Interviewer: The target is dTTP/UTP pyrophosphatase from Aquificota: MLLMEVILASSSPRRRQILNLIGLKDFKVVPPKGREVKVRKPSDVRKNALLKGESVLKELPKAGKYLVIASDTAVFINGRFLGKPSSPQEAREMLKTLSGNWHTVYTSIGVFLKEGSRVRKKLILDRARVKFKKLSDGEMDWYISTGEPLDKAGAYGIQGYGAIFVEKIVGDYFTVMGMSPNKLYGLLVELLGEERVLKLLNG

The starting design is a 75-residue minibinder: GRRRLRYEMRGDGETVVRVVEYDEDDAESEEVRAEVRAIKEEFDERADEIAERMEADPDGPDSLEVEVTITNTPV

Computed backbone of the complex, before any changes:
């Protein structure tokens, strides 16, 4: 309980914000190491969450009790996945593709509990559907100029300036943002039990 | 002494168990590493199949869960 170290295996400020939002405040950020796979199918999103969590887990001391949280997110439209844009031009192409259309956001969450010689890994693959309004050229140019698209799958973020483009969501808003607290809570309860999880959230 | 490394995977209503027994002195041997690698590859393939069912079925569940439990015990 008090001896368990909680680690977020992510460099994403949004995922840190999500943990803080639900009251999980006593954790360390340890950026994951190693290569992610290029996402070509939904299972690659799960694989990346797994790789991120494992990269942190393997560097932990043998002794002690650790809970590692990792996640990965990808945008799917027209039979293909959109990664982070490599340039403002690519961001614009992605936004054009999303404009006026439905797309799917996949997020995987992994929780990794290490207790001595026992390791439990629980991963969930989750999706939500998002409808964009039609975007004008001016809107796309403005949005790209904010810089917000450049570090985000699909060239947009729902929690920031890109919120004005989202016409409808079917599913969990936080799945789109990058990690569902509802799904994370469920995984944690399965590993630790409700009482212990609620104590973690009161930190 | 002898150790038993147990991998259990649960997902989509299926459970798969794989076991590697090894002498503690051989824990880092290529034979043990190869067996572990094969189990991980098999589990990755099964997880891929589960996720592909989700993609192929737009009316199916919007989330699928996979659990892997790894335990290491004396024989």
């Amino acid at each position: 309980m008090l001896l368990m170290e909680v680690i977020l295996a992510s460099s994403s400020p949004r995922r840190r914000q999500i943990l803080n939002l639900i009251g999980l405040k006593d954790f360390k950020v340890v950026p994951p190491k190693g290569r992610e796979v290029k996402v070509r199918k939904p299972s690659d999103v799960r694989k990346n969450a797994l790789l991120k969590g494992e990269s942190v887990l393997k560097e932990l001391p043998k002794a002690g009790k650790y809970l590692v949280i990792a996640s990965d997110t990808a945008v799917f439209i027209n039979g293909r996945f959109l990664g982070k844009p490599s340039s403002p031009q690519e961001a614009r192409e992605m936004l054009k593709t999303l404009s006026g259309n439905w797309h799917t956001v996949y997020t995987s969450i992994g929780v990794f509990l290490k207790e001595g010689s026992r390791v439990r890994k629980k991963l969930i693959l989750d999706r939500a559907r998002v409808k964009f309004k039609k975007l004008s050229d001016g809107e796309m140019d403005w949005y790209i100029s904010t810089g917000e698209p450049l570090d985000k799958a699909g060239a947009y973020g729902i929690q920031g300036y890109g919120a004005i483009f989202v016409e409808k969501i079917v599913g969990d808003y936080f799945t789109v943002m990058g990690m569902s607290p509802n799904k994370l809570y469920g995984l944690l309860v399965e590993l630790l039990g409700e009482e212990r999880v609620l104590k973690l959230l009161n930190g | 002494g002898r150790r038993r490394l147990r991998y259990e995977m649960r997902g989509d209503g299926e459970t798969v168990v794989r076991v590697v027994e090894y002498d503690e002195d051989d824990a880092e041997s290529e034979e043990v590493r190869a067996e572990v690698r094969a189990i991980k590859e098999e589990f990755d393939e099964r997880a891929d199949e589960i996720a592909e069912r989700m993609e192929a079925d737009p009316d199916g569940p919007d989330s699928l869960e996979v659990e892997v439990t790894i335990t290491n015990t004396p024989v």

Where do they meet?

Designer: The binder's third strand pairs with the target's backbone from Val119 to Leu125. Its first helix faces target Lys41 to Lys47, and the loop after it holds target Arg127. All structures and binding outcomes here are computed estimates, not measurements. Each mutant is built on and compared with the reference, the best binder so far.

Interviewer: If we make Asn72Asp, do we lose affinity?

Designer: No, predicted affinity is about the same, and the reference stays. A backbone hydrogen bond to target Ser117 goes, apparently at little cost.

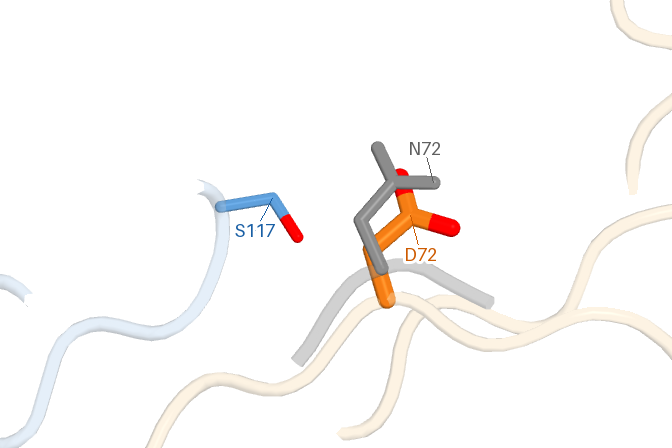
Asn72Asp beside target Ser117, with the old side chain gray, the new one orange and the target blue. Dashes in these pictures mark polar contacts in a single prediction; the text follows the consensus of the predictions, so the two can differ.

Interviewer: Any binding benefit from Asp44Phe, Pro58Met and Asp62Ser?

Designer: None, they're a large predicted liability. The mutant has no reliable placement. Removing the aspartates that pair with target Arg46, Lys47 and Arg127 may be why, though no single mutation can be blamed.

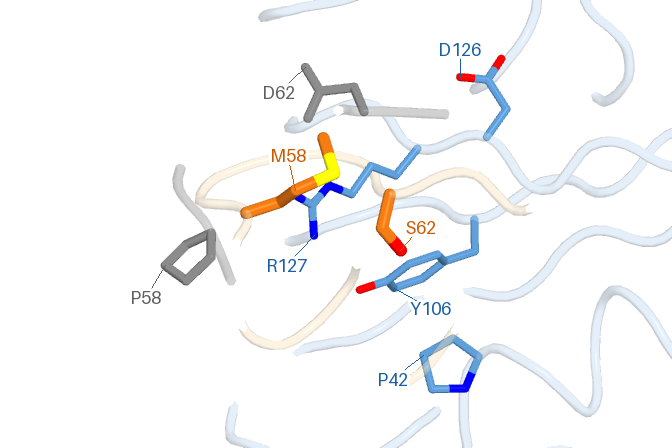
Asp62Ser and Pro58Met, overlaid on the reference pose, near target Pro42, Tyr106, Asp126 and Arg127.

Interviewer: What's the effect of Ala47Trp, Pro58Asp and Ser63Val on binding?

Designer: Negative, as modelled. Tryptophan rests against target Arg46 as alanine does, valine trades target Asp126 for Lys183, and binder Met54 loses its packing with target Arg127. The three effects can't be separated.

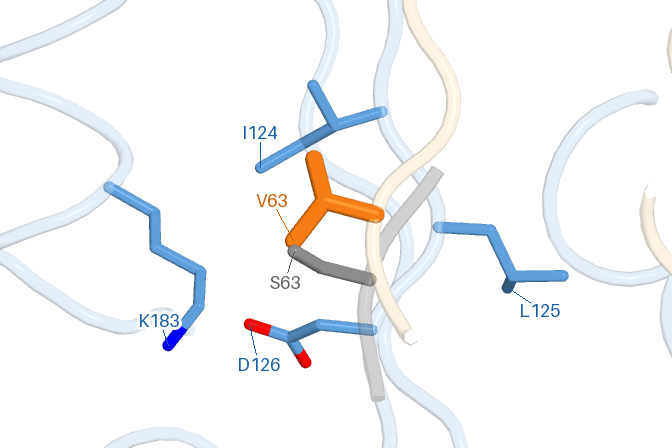
Ser63Val near target Ile124, Asp126 and Lys183.

Interviewer: Real talk, are Asp44Thr, Gly60Thr and Asp62Leu bad news?

Designer: Yes, predicted binding suffers badly, and the pose is uncertain. The same two aspartates are gone, which strengthens the suspicion that at least one matters.

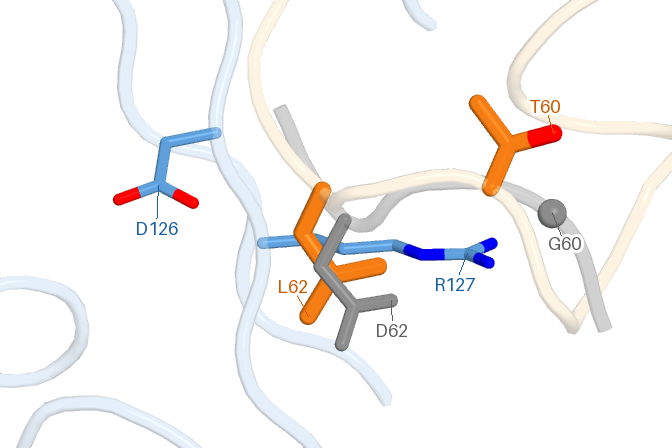
Asp62Leu and Gly60Thr near target Asp126 and Arg127.

Interviewer: Asp48Glu, Ser63Gly and Val68Ile would impair recognition. True?

Designer: True, it's predicted to be impaired. The original residues touch target Lys41 and Ser43 from the helix, and Lys121, Ile124 and Asp126 from the strand. Glycine might loosen that strand, but there's no dependable pose to explain the loss.

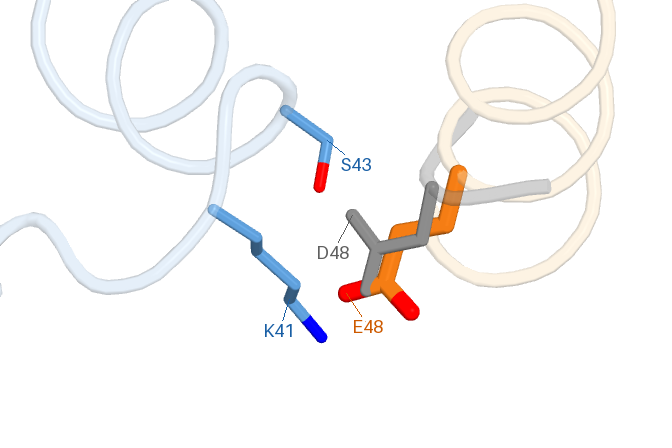
Asp48Glu near target Lys41 and Ser43.

Interviewer: Is Ser63Glu likely to reinforce the interaction?

Designer: No, it's expected to undermine it. Glutamate adds a salt bridge to target Lys183, but binder Glu65 comes off target Ile124. Placing an acid against target Asp126 may outweigh the new bridge.

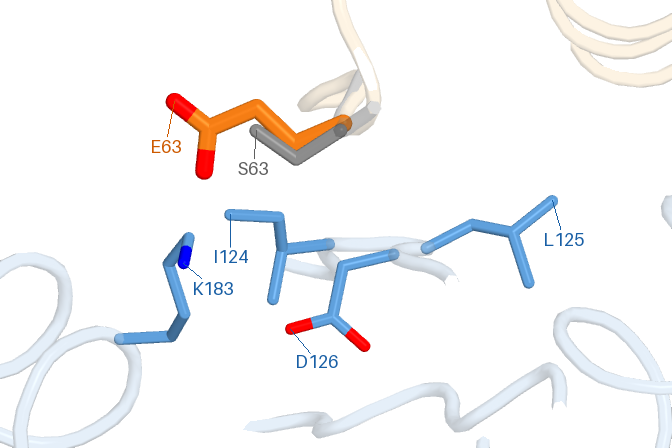
Ser63Glu near target Ile124, Asp126 and Lys183.

Interviewer: If we make Glu52Asp, do we lose affinity?

Designer: No, we gain predicted affinity, and this becomes the reference. Glutamate only grazes target Lys41 from the helix. Aspartate settles against Lys41 and hydrogen-bonds to target Ser43, including its backbone, so the shorter reach seems to fit. Binder Glu55 also gains target Phe76, though binder Asp48 loses its bridge to Lys41.

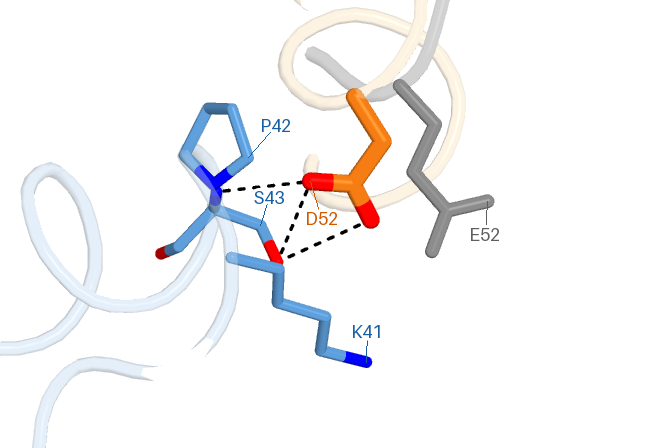
Glu52Asp near target Lys41, Pro42 and Ser43.

Interviewer: Any benefit from Glu67Val?

Designer: None, it's a predicted liability. Valine suits strands and still touches target Lys122, but the salt bridges to target Arg120 and Lys122 disappear, probably explaining the loss.

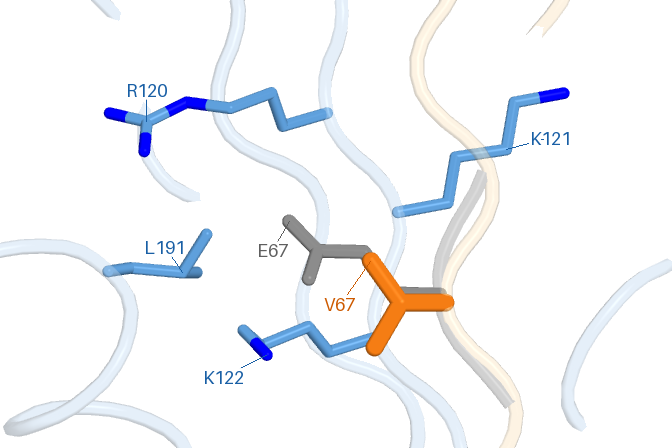
Glu67Val near target Arg120, Lys121 and Lys122.

Interviewer: The effect of Asp52Phe?

Designer: Negative, and strongly so in the prediction. The ring finds no lasting contact and can't supply aspartate's hydrogen bonds to target Ser43. Neighboring binder residues also let go of target Tyr106 and Phe76.

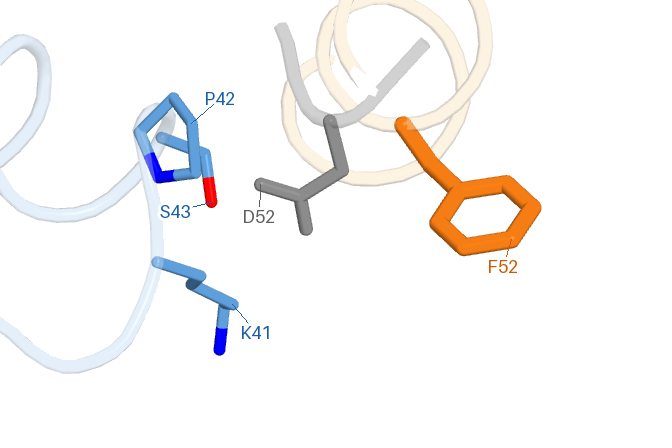
Asp52Phe near target Lys41, Pro42 and Ser43.

Interviewer: Frankly, is Gly60Glu bad news?

Designer: Yes, computed binding suffers. The new residue makes a backbone hydrogen bond to target Arg127, but binder Asp57 and Pro58 lose theirs. Glycine's flexibility may let this loop wrap the arginine.

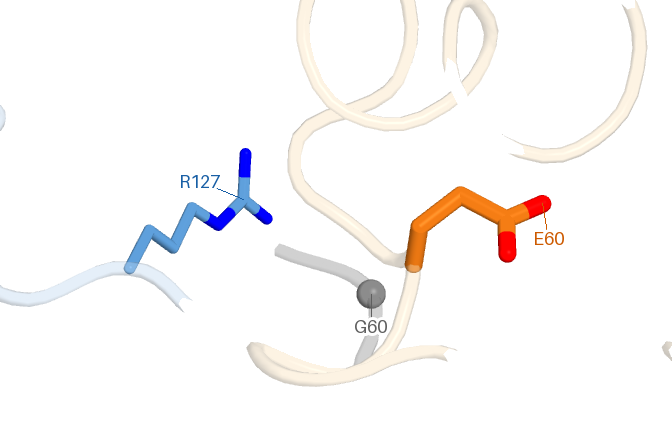
Gly60Glu beside target Arg127.

Interviewer: Ala51Phe would impair recognition. True?

Designer: Not true, predicted recognition improves, making this the reference. Alanine touches only target Ser43, while phenylalanine also reaches from the helix to target Arg46 and Leu125, plausibly filling spare space. Binder Asp44 and Asp48 gain salt bridges to target Arg46 and Lys41, respectively.

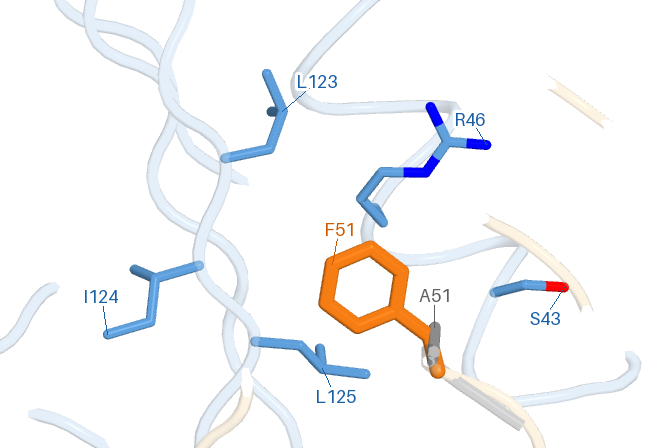
Ala51Phe near target Ser43, Arg46 and Leu125.

Interviewer: Is Ala47Leu likely to reinforce the interaction?

Designer: No, the modelled interaction is undermined. Leucine leans on target Arg46, which alanine now only brushes, and further contacts appear elsewhere. Those gains don't explain the result.

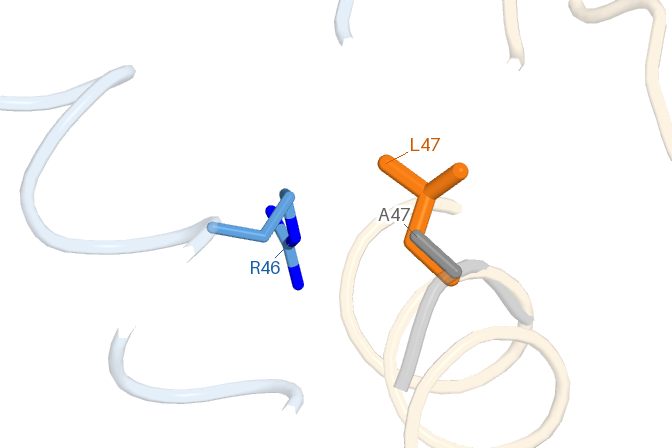
Ala47Leu beside target Arg46.

Interviewer: Do we lose affinity with Phe51Tyr?

Designer: Yes, predicted affinity falls sharply. The ring keeps its partners and adds a hydrogen bond to the backbone of target Leu123, while binder Asp48 loses its bridge to target Lys41. Accommodating a polar hydroxyl here may cost more than the bond repays.

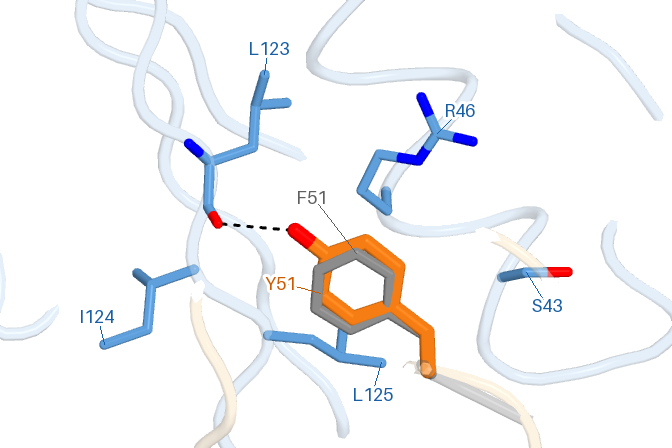
Phe51Tyr near target Ser43, Arg46, Leu123 and Leu125.

Interviewer: Any benefit from Met9Gln, Phe51Ala and Asp52Glu?

Designer: None, they're a major computed liability. Binder position 9 has no stable contact with the target either way. The other mutations undo both earlier gains, removing the ring's packing and aspartate's bonds to target Ser43, which is the likelier cause.

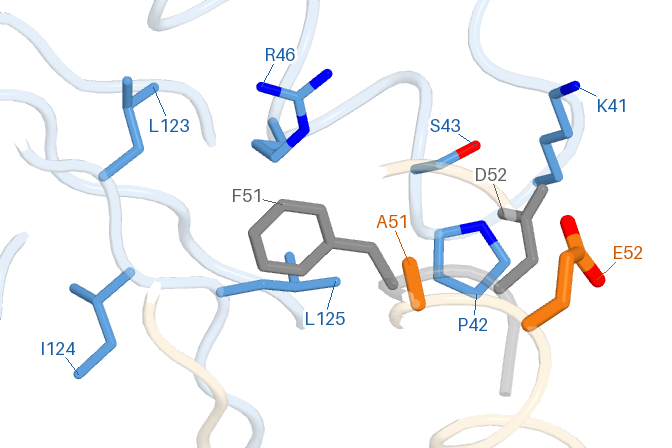
Phe51Ala and Asp52Glu near target Lys41, Ser43, Arg46 and Leu125.

Interviewer: A verdict on the effect of Leu64Val, Glu65Gln and Glu67Asp?

Designer: Positive, by prediction, and all three join the reference. Valine keeps the backbone pairing with target Leu125. Glutamine gives up a salt bridge to target Lys122 but replaces likely repulsion from target Glu190 with a hydrogen bond. Aspartate keeps its bridge to Lys122, loses target Arg120 and sits near Glu190. Binder Phe51 also gains target Leu123. The credit belongs to the set.

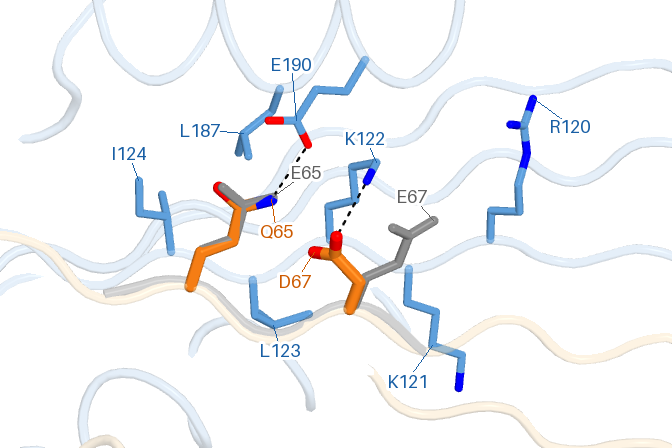
Glu65Gln and Glu67Asp near target Arg120, Lys122, Ile124, Leu187 and Glu190.

Interviewer: Real talk, is Met54Gly bad news?

Designer: Yes, modelled binding suffers. Methionine lies against target Tyr106, Leu125, Asp126 and Arg127, and glycine holds none of them. Binder Glu55 switches from target Phe76 to Tyr106 and Arg127, apparently without making up the difference.

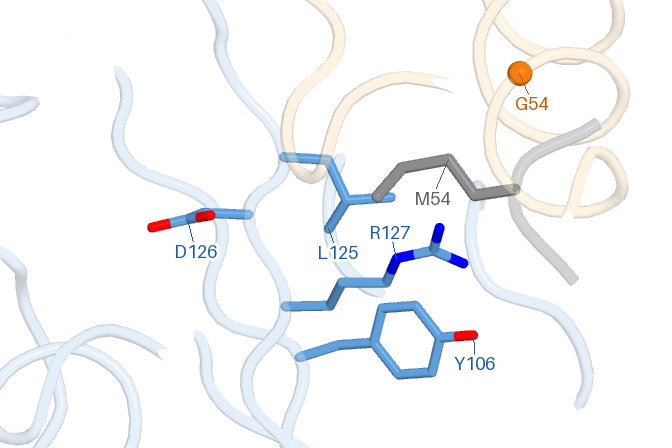
Met54Gly near target Tyr106, Leu125, Asp126 and Arg127.

Interviewer: Asp52Trp would impair recognition. True?

Designer: True, predicted recognition is severely impaired. Tryptophan touches target Lys41, Pro42 and Phe76, but forfeits the Lys41 salt bridge and the hydrogen bonds to target Ser43. Bulk seems a poor substitute for those bonds.

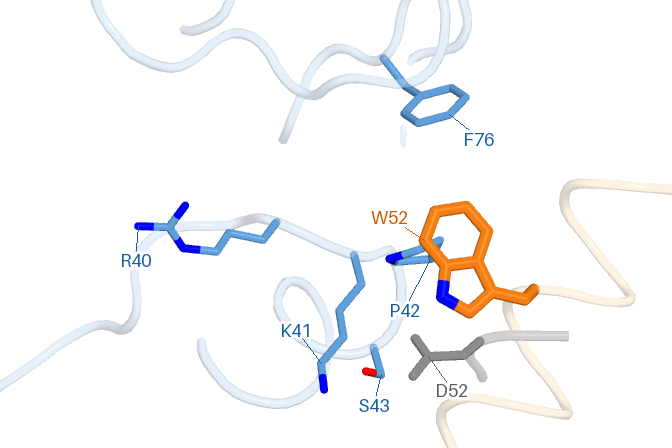
Asp52Trp near target Lys41, Pro42, Ser43 and Phe76.

Interviewer: Which design comes out best overall?

Designer: The one carrying Ala51Phe, Glu52Asp, Leu64Val, Glu65Gln and Glu67Asp. It's predicted to bind far better than the start, with a confidently modelled interface. Its sequence is: GRRRLRYEMRGDGETVVRVVEYDEDDAESEEVRAEVRAIKEEFDERADEIFDRMEADPDGPDSVQVDVTITNTPV

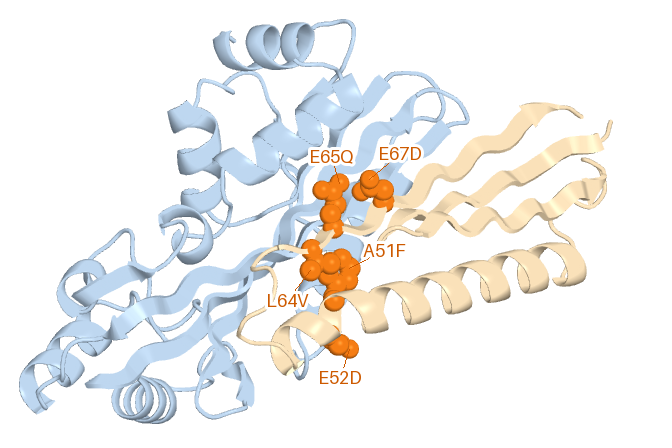
The final complex, with the target pale blue, the binder pale orange and the changed side chains as orange spheres.

Interviewer: So what does this target want from a binder?

Designer: The predictions favor a strand paired with the target's backbone, backed by a closely fitted helix. On that helix, they favor phenylalanine at 51 against target Leu123 and Leu125, a short acid at 52 bonding to target Ser43, and methionine's long side chain at 54.

In the binder's loop and strand, they favor flexible Gly60, small Ser63 and an acid at 67 facing target Lys122. Binder Asp44 and Asp62, opposite basic target residues, look worth keeping, as do Val64 and neutral Gln65, though that evidence comes only from combined mutations.

They disfavor tyrosine at 51, aromatics or the longer glutamate at 52, glycine at 54, glutamate at 60 or 63, valine at 67, and extra bulk at 47, even where the substitution adds a contact.